Engineer: The target is a bacterial TonB family protein, possibly a single domain of it: MITIDGKIEGEGVGNRTAVAKIGGGTSGAAPAEKTETIHPEAREERSSRVISRVVASHTGAIRYAYNRELRKNPALRGKIVLTFSISPGGDVTECSVQESEMKWPPLEESLVRMVLNWKFPKIPEGTVTVSYPLVFFPSM

The starting design is a 65-residue minibinder: NYYGYLFPPPSPESMREFIRMLRRLLRRGNFAEAEEAVEFYREHMDDEEGLRKAERILEEARRRQ

Backbone model:
């Protein structure tokens, strides 16, 4: 099971980007709707809905990486929270593990490398930082 | 052999997938795994409706045991 409880955090002072939550279990408003920008495209294309859709398109690859590591360590389960930054051009410029219940570097490193190759829709300006949980559960 | 699940964000679809898995475990007699899955759901998913449904299903299965 994967839970997406991510937050979209804009760049620092002066930007019209805001923290957006991509929440698997959060009932609050998605933070992306708090992004103030003069570019409607930025609001739409960096919404929690669009970001979640892009992540969902990579679910197969994420699951494959988990299954590979699960064969090595059947005790692997839990949440890994990734944080990554999306440039206006749609490239991921930074990615790291914010939290990990597994603390299993081979999977964590594989996920980070994967995310760094992702592409998002372009927007006119603004760098958005996302906090995105991935939830993993093994079953016989 | 374990199969690894990766669940999308909480949504009606993700709740249905979880419930489907839970029912499959119970039909196969894997009650311990079913209980573990519900506890995992409680810990990691903020979905009160899904949790309540899962707990009801588990309770019903216990009574038939």
């Amino acid at each position: 099971m994967i839970t997406i409880d991510g937050k979209i955090e804009g760049e620092g002072v002066g930007n019209r980007t805001a923290v957006a939550k991509i929440g698997g279990g959060t009932s609050g408003a998605a933070p992306a709707e708090k992004t103030e920008t003069i570019h409607p495209e930025a609001r739409e294309e960096r919404s929690s809905r669009v970001i979640s859709r892009v992540v969902a398109s990579h679910t197969g690859a994420i699951r494959y990486a988990y299954n590979r590591e699960l064969r090595k360590n059947p005790a692997l389960r839990g949440k890994i929270v990734l944080t990554f930054s999306i440039s206006p051009g749609g490239d991921v410029t930074e990615c790291s593990v914010q939290e990990s219940e597994m603390k299993w570097p081979p999977l964590e490193e594989s996920l980070v490398r994967m995310v760094l190759n992702w592409k998002f829709p372009k927007i006119p300006e603004g760098t958005v930082t996302v906090s995105y949980p991935l939830v993993f559960f093994p079953s016989m | 052999n374990y199969y690894g699940y990766l669940f999308p964000p909480p949504s009606p679809e993700s709740m249905r997938e979880f419930i489907r898995m839970l029912r499959r475990l119970l039909r196969r007699g894997n009650f311990a795994e079913a209980e573990e899955a519900v506890e995992f759901y409680r810990e990691h998913m903020d979905d009160e409706e899904g949790l309540r449904k899962a707990e009801r299903i588990l309770e019903e299965a216990r009574r038939r045991q």

How does it sit on the target?

Analyst: It has a short strand near its N terminus and three helices, but no dependable placement on the target. All the structures and binding effects here come from computation, not measurement. Each trial modifies the best design so far, the baseline.

Engineer: Would you expect L6V with F7T, both in the binder's strand, to help it engage the target?

Analyst: No, the pair is predicted to hinder engagement. Both replacements shrink a hydrophobic side chain, but neither design settles into a pose, so contacts cannot explain the result.

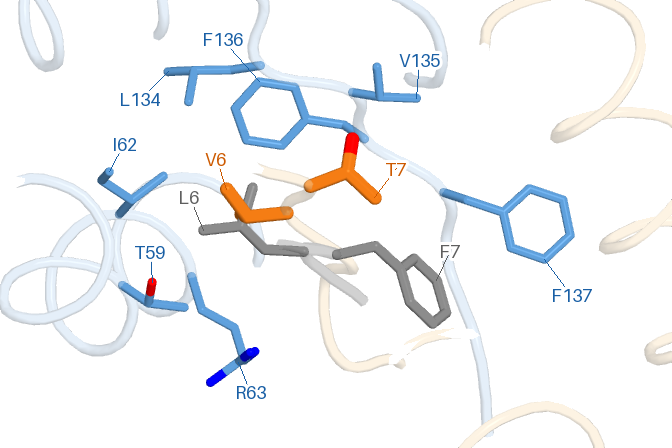
L6V and F7T near target T59, I62 and L134 to F137, with old side chains gray, new ones orange and target residues blue. Dashes in these pictures mark polar contacts in a single prediction; the text goes by what most predictions agree on, which may be fewer bonds.

Engineer: Would the Y3M variant, also altered in the strand, bind less well than the baseline?

Analyst: No, it is predicted to bind about as well. Trading an aromatic ring for flexible methionine leaves the placement unresolved, and the starting design stays.

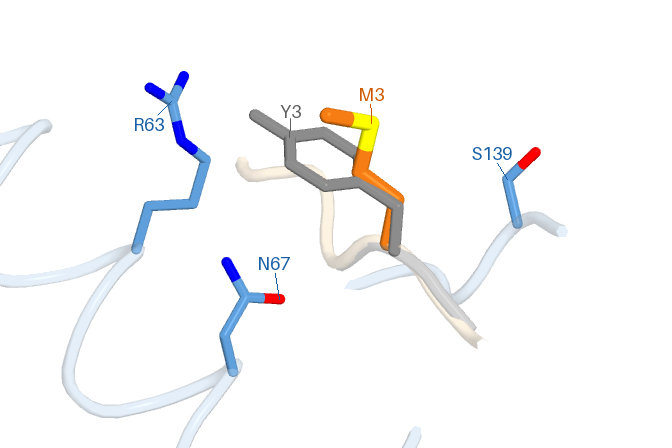
Y3M beside target R63, N67 and S139.

Engineer: Does P8L, in the loop after the strand, reduce how well the binder holds on?

Analyst: No, the predicted hold becomes far firmer. The binder now takes a definite pose, with L8 against A56 on a target helix. Leucine offers greater hydrophobic reach and frees the backbone from proline's ring, either of which may help the strand settle. P8L joins the baseline.

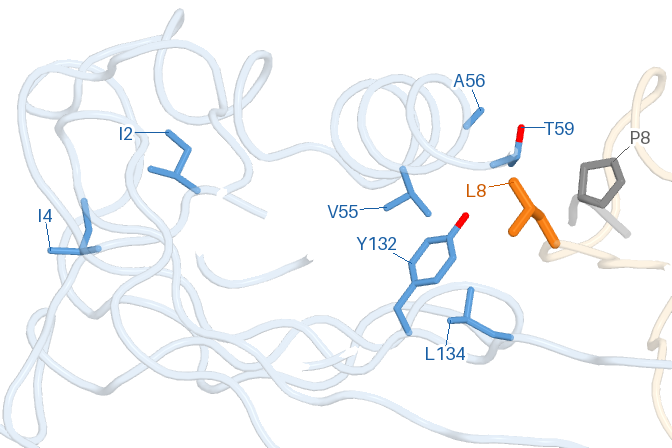
P8L among target V55, A56, T59, Y132 and L134.

Engineer: Does G4Y with L6M reduce affinity?

Analyst: Yes, predicted affinity falls sharply. In the baseline, binder G4 makes a backbone hydrogen bond to target N67, while L6 nestles against target T59, I62, L134 and F136, between helix and strand. The variant has no reliable pose. Tyrosine may crowd the helix, or methionine may fit that patch poorly; this trial cannot separate them.

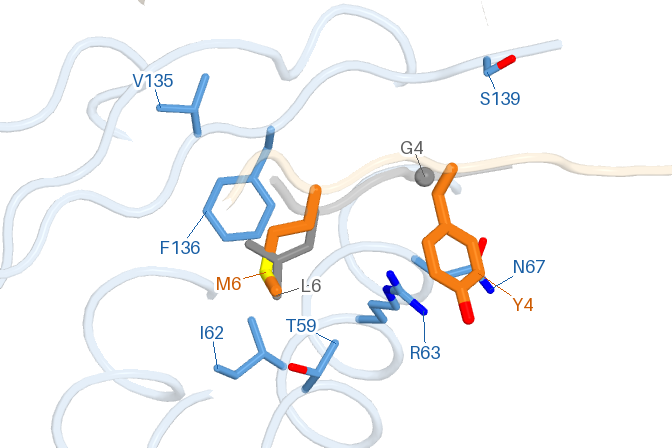
G4Y and L6M near target T59, I62, N67 and F136.

Engineer: For binding, is L8W an improvement or a regression?

Analyst: A predicted regression. Where leucine meets target A56, tryptophan lies against target D5, G6, Y132, P133 and V135. Binder M21 gains contact with target S139, but binder P9 loses target Y132 and P133, and binder E33 loses its hydrogen bond to S139. The large ring seems to find room at the expense of other contacts.

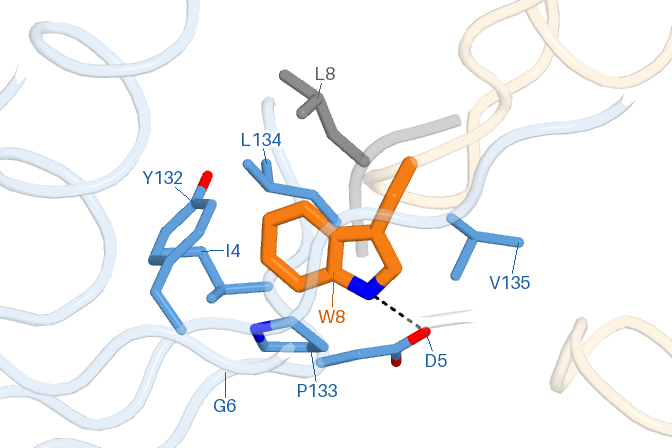
L8W with target D5, G6, Y132, P133 and V135.

Engineer: Would you expect M45K, in the loop after the binder's second helix, to help?

Analyst: No, it is expected to hinder engagement. Methionine rests on target V135, whereas lysine finds no lasting partner. A charged tip is probably a poor match for that hydrophobic valine.

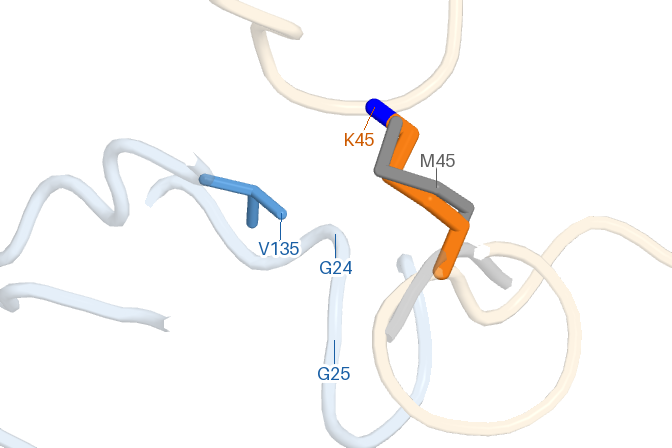
M45K near target G24, G25 and V135.

Engineer: Would E33L, in the second helix, make it bind less well?

Analyst: Yes, less well in the prediction. Binder E33 hydrogen-bonds to target S139 and the backbone of M140. Leucine touches target F137 and S139, but its side chain cannot make those bonds. Binder Y3 gains a backbone hydrogen bond to S139 as Y2 loses contact there. The new contacts apparently fail to replace the polar ones.

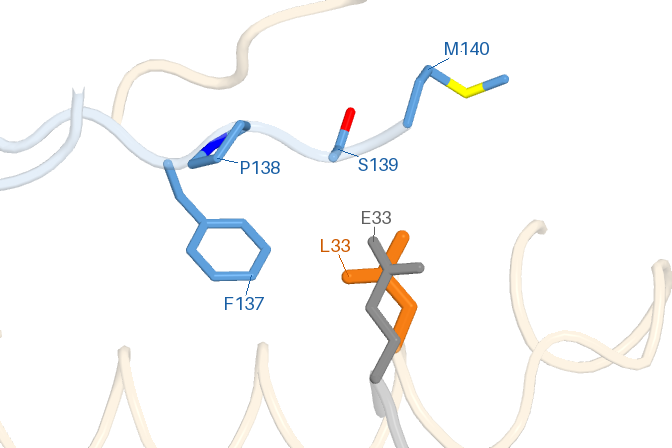
E33L beside target F137 to M140.

Engineer: Does a polar replacement there, E33T, loosen the hold?

Analyst: Yes, the modelled hold is reduced. Threonine only grazes target F137 and S139, and is probably too short for glutamate's hydrogen bonds. Binder Y3 and L6 pick up target R63, and binder F7 picks up V135, but Y2 again loses target S139.

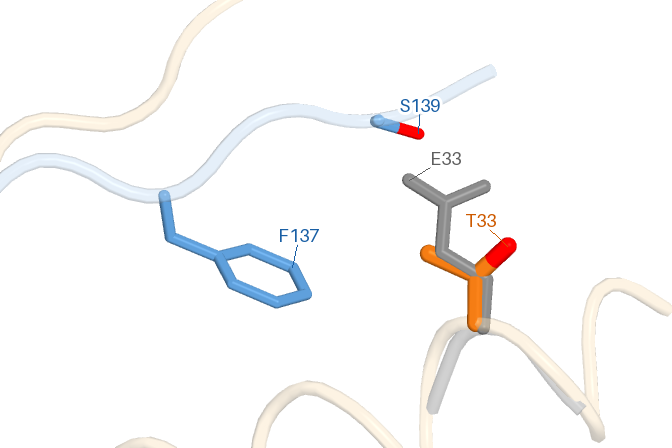
E33T near target F137 and S139, with the old binder laid onto the new pose.

Engineer: Does L6N, together with L25Y in the first helix, reduce affinity?

Analyst: Yes, computed affinity drops greatly, and the placement becomes uncertain. Binder L6 covers a largely hydrophobic patch, while L25 only brushes target S139 and M140. Polar asparagine on that patch is a plausible cause, though neither replacement is tested alone.

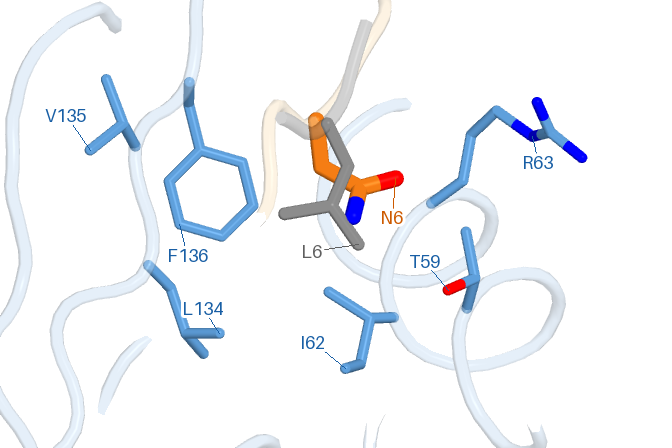
L6N among target T59, I62, L134 and F136.

Engineer: Is A37R, in the second helix, an improvement or a regression?

Analyst: A large predicted regression. Binder A37 sits against target F137, and with arginine no clear pose remains. A long, charged side chain probably cannot fit where a methyl group meets the ring.

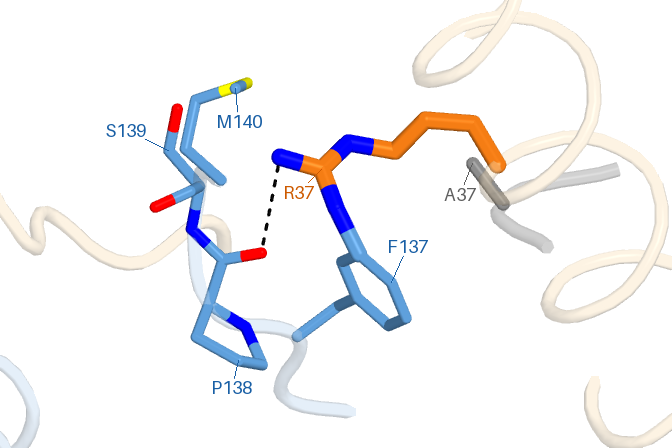
A37R beside target F137 to M140.

Engineer: Would you expect Y2N, just before the binder's strand, to help?

Analyst: No, it is predicted to hinder binding. Tyrosine spreads over target L70, P74, P138, S139 and M140; asparagine keeps only L70. Binder F40 gains target R77, but that seems not to offset the lost hydrophobic cover.

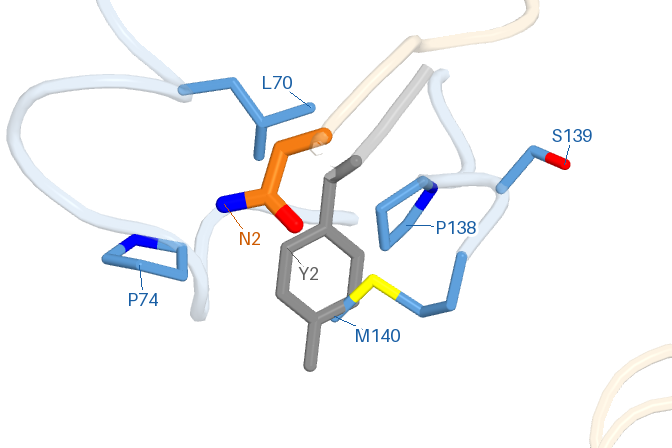
Y2N with target L70, P74 and P138 to M140.

Engineer: Would Y2I, with M21L in the first helix, bind less well than the baseline?

Analyst: No, it is predicted to bind better. Binder I2 keeps target L70, P74 and M140 while giving up P138 and S139, and L21 meets target F137 as methionine does. Both stay hydrophobic against hydrophobic partners, but neither can take sole credit. Both enter the baseline.

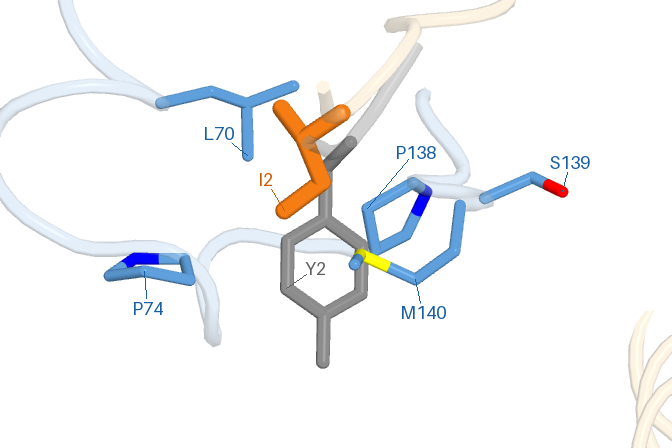
Y2I with target L70, P74 and P138 to M140.

Engineer: Does A37I weaken the hold?

Analyst: Yes, the predicted hold is reduced. Isoleucine still contacts target F137, and binder E36 now does too, but binder L21 loses that ring. As with arginine, size may be the problem, even for a hydrophobic side chain.

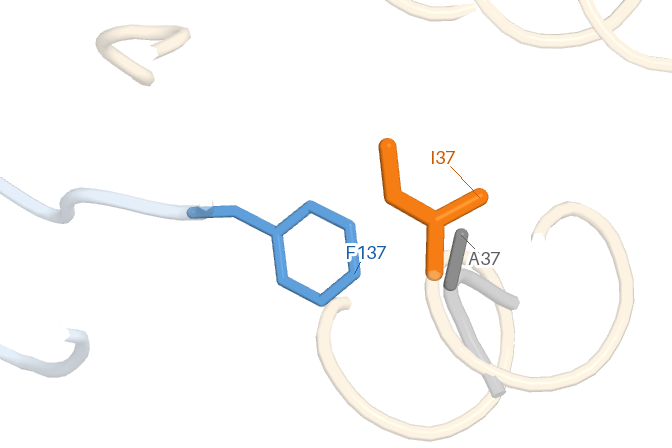
A37I beside target F137.

Engineer: Does G4F alone reduce affinity?

Analyst: Yes, predicted affinity falls steeply. The baseline has glycine's backbone hydrogen bond to target N67, while the variant cannot be placed reliably. Together with the trial containing G4Y, this suggests the strand passes too close to the target helix to admit a ring.

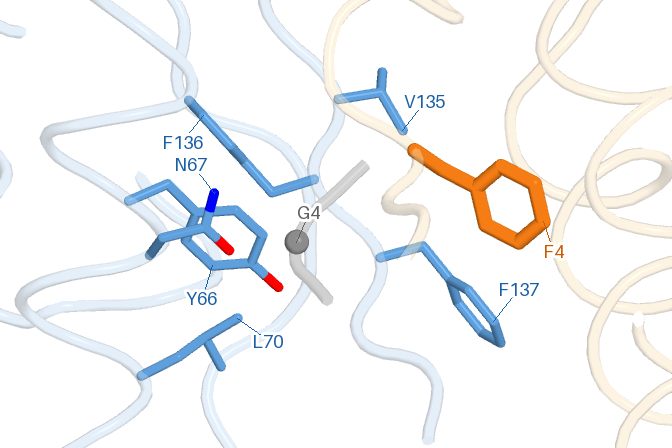
G4F near target Y66, N67 and L70, with the variant laid onto the earlier design's pose.

Engineer: On the present baseline, is E33T an improvement or a regression?

Analyst: A predicted regression, this time a large one. Threonine lies against target F137, but the hydrogen bonds to target S139 and the M140 backbone are gone. Again, glutamate's reach and polar tip appear to matter.

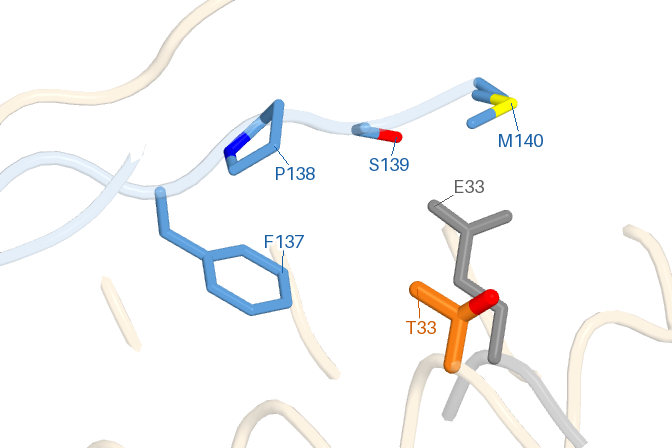
E33T beside target F137 to M140.

Engineer: Would you expect G50A, in the binder's third helix, to help?

Analyst: Yes, it is predicted to help greatly. Neither residue keeps contact with the target, so contacts do not explain the gain. Alanine favors helices more than glycine does and may steady the binder's fold. G50A joins the baseline.

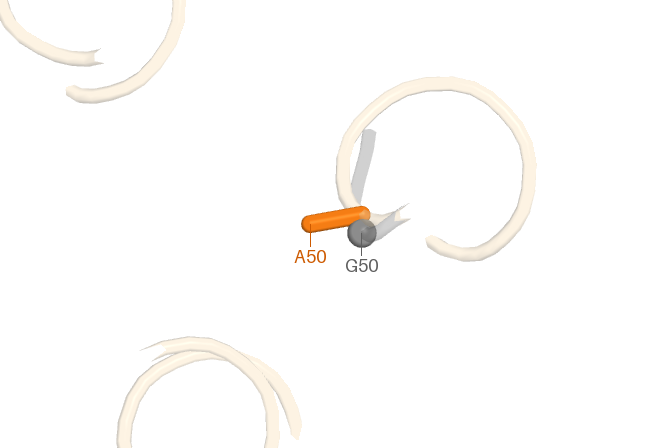
G50A, with no target residue close enough to be drawn.

Engineer: Would the H44W variant, altered at the end of the second helix, bind less well?

Analyst: Yes, far less well by prediction. Histidine hydrogen-bonds to target E101 and touches V135. Tryptophan keeps V135 and leans on target K79 and E101, but loses the bond. This charged spot seems to prefer a compact polar partner.

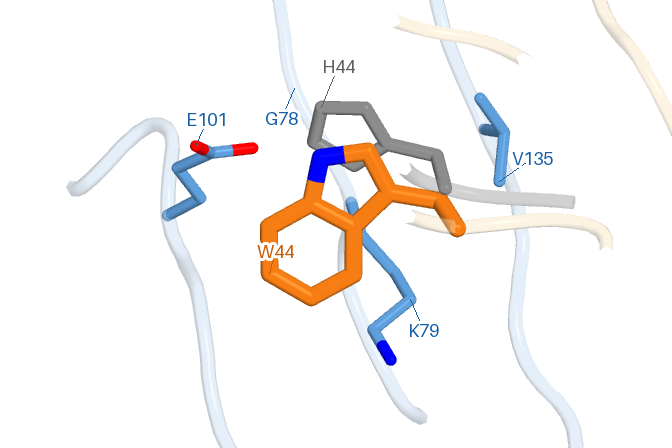
H44W among target G78, K79, E101 and V135.

Engineer: Which design comes out best overall?

Analyst: The one carrying Y2I, P8L, M21L and G50A, predicted to bind far better than the start and with a well-defined interface: NIYGYLFLPPSPESMREFIRLLRRLLRRGNFAEAEEAVEFYREHMDDEEALRKAERILEEARRRQ

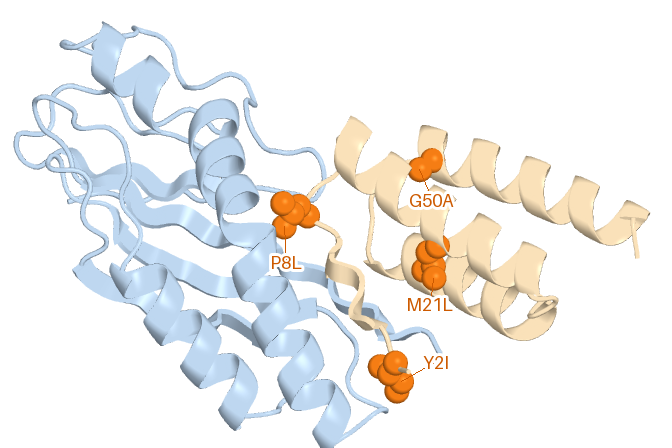
The final complex, with the target pale blue, the binder pale orange and side chains that differ from the start as orange spheres.

Engineer: What does this target want from a binder?

Analyst: The predictions favor a strand that pairs with the target's own, with binder Y3, Y5 and F7 bonded backbone to backbone with target S139, F137 and V135. Along it, they favor glycine at 4 by target N67 and leucine at 6 on target T59, I62, L134 and F136. Hydrophobic residues flank the strand: binder I2 on target L70, P74 and M140, L8 on target A56, and P9 on target I22, G23, Y132 and P133.

Beyond the strand, binder L21, a small A37 and aromatic F40 surround target F137, and binder M45 covers target V135. Polar links join binder H44 to target E101, binder R28 to the target M140 backbone, and binder E36 to target R77 through a salt bridge. Glutamate is favored at 33 over leucine or threonine, although it is not among the final design's contacts, and alanine is favored at 50, away from the interface.

The predictions argue against bulk at binder positions 4 and 37, tryptophan at 8 or 44, and polar replacements at 2, 45 and probably 6.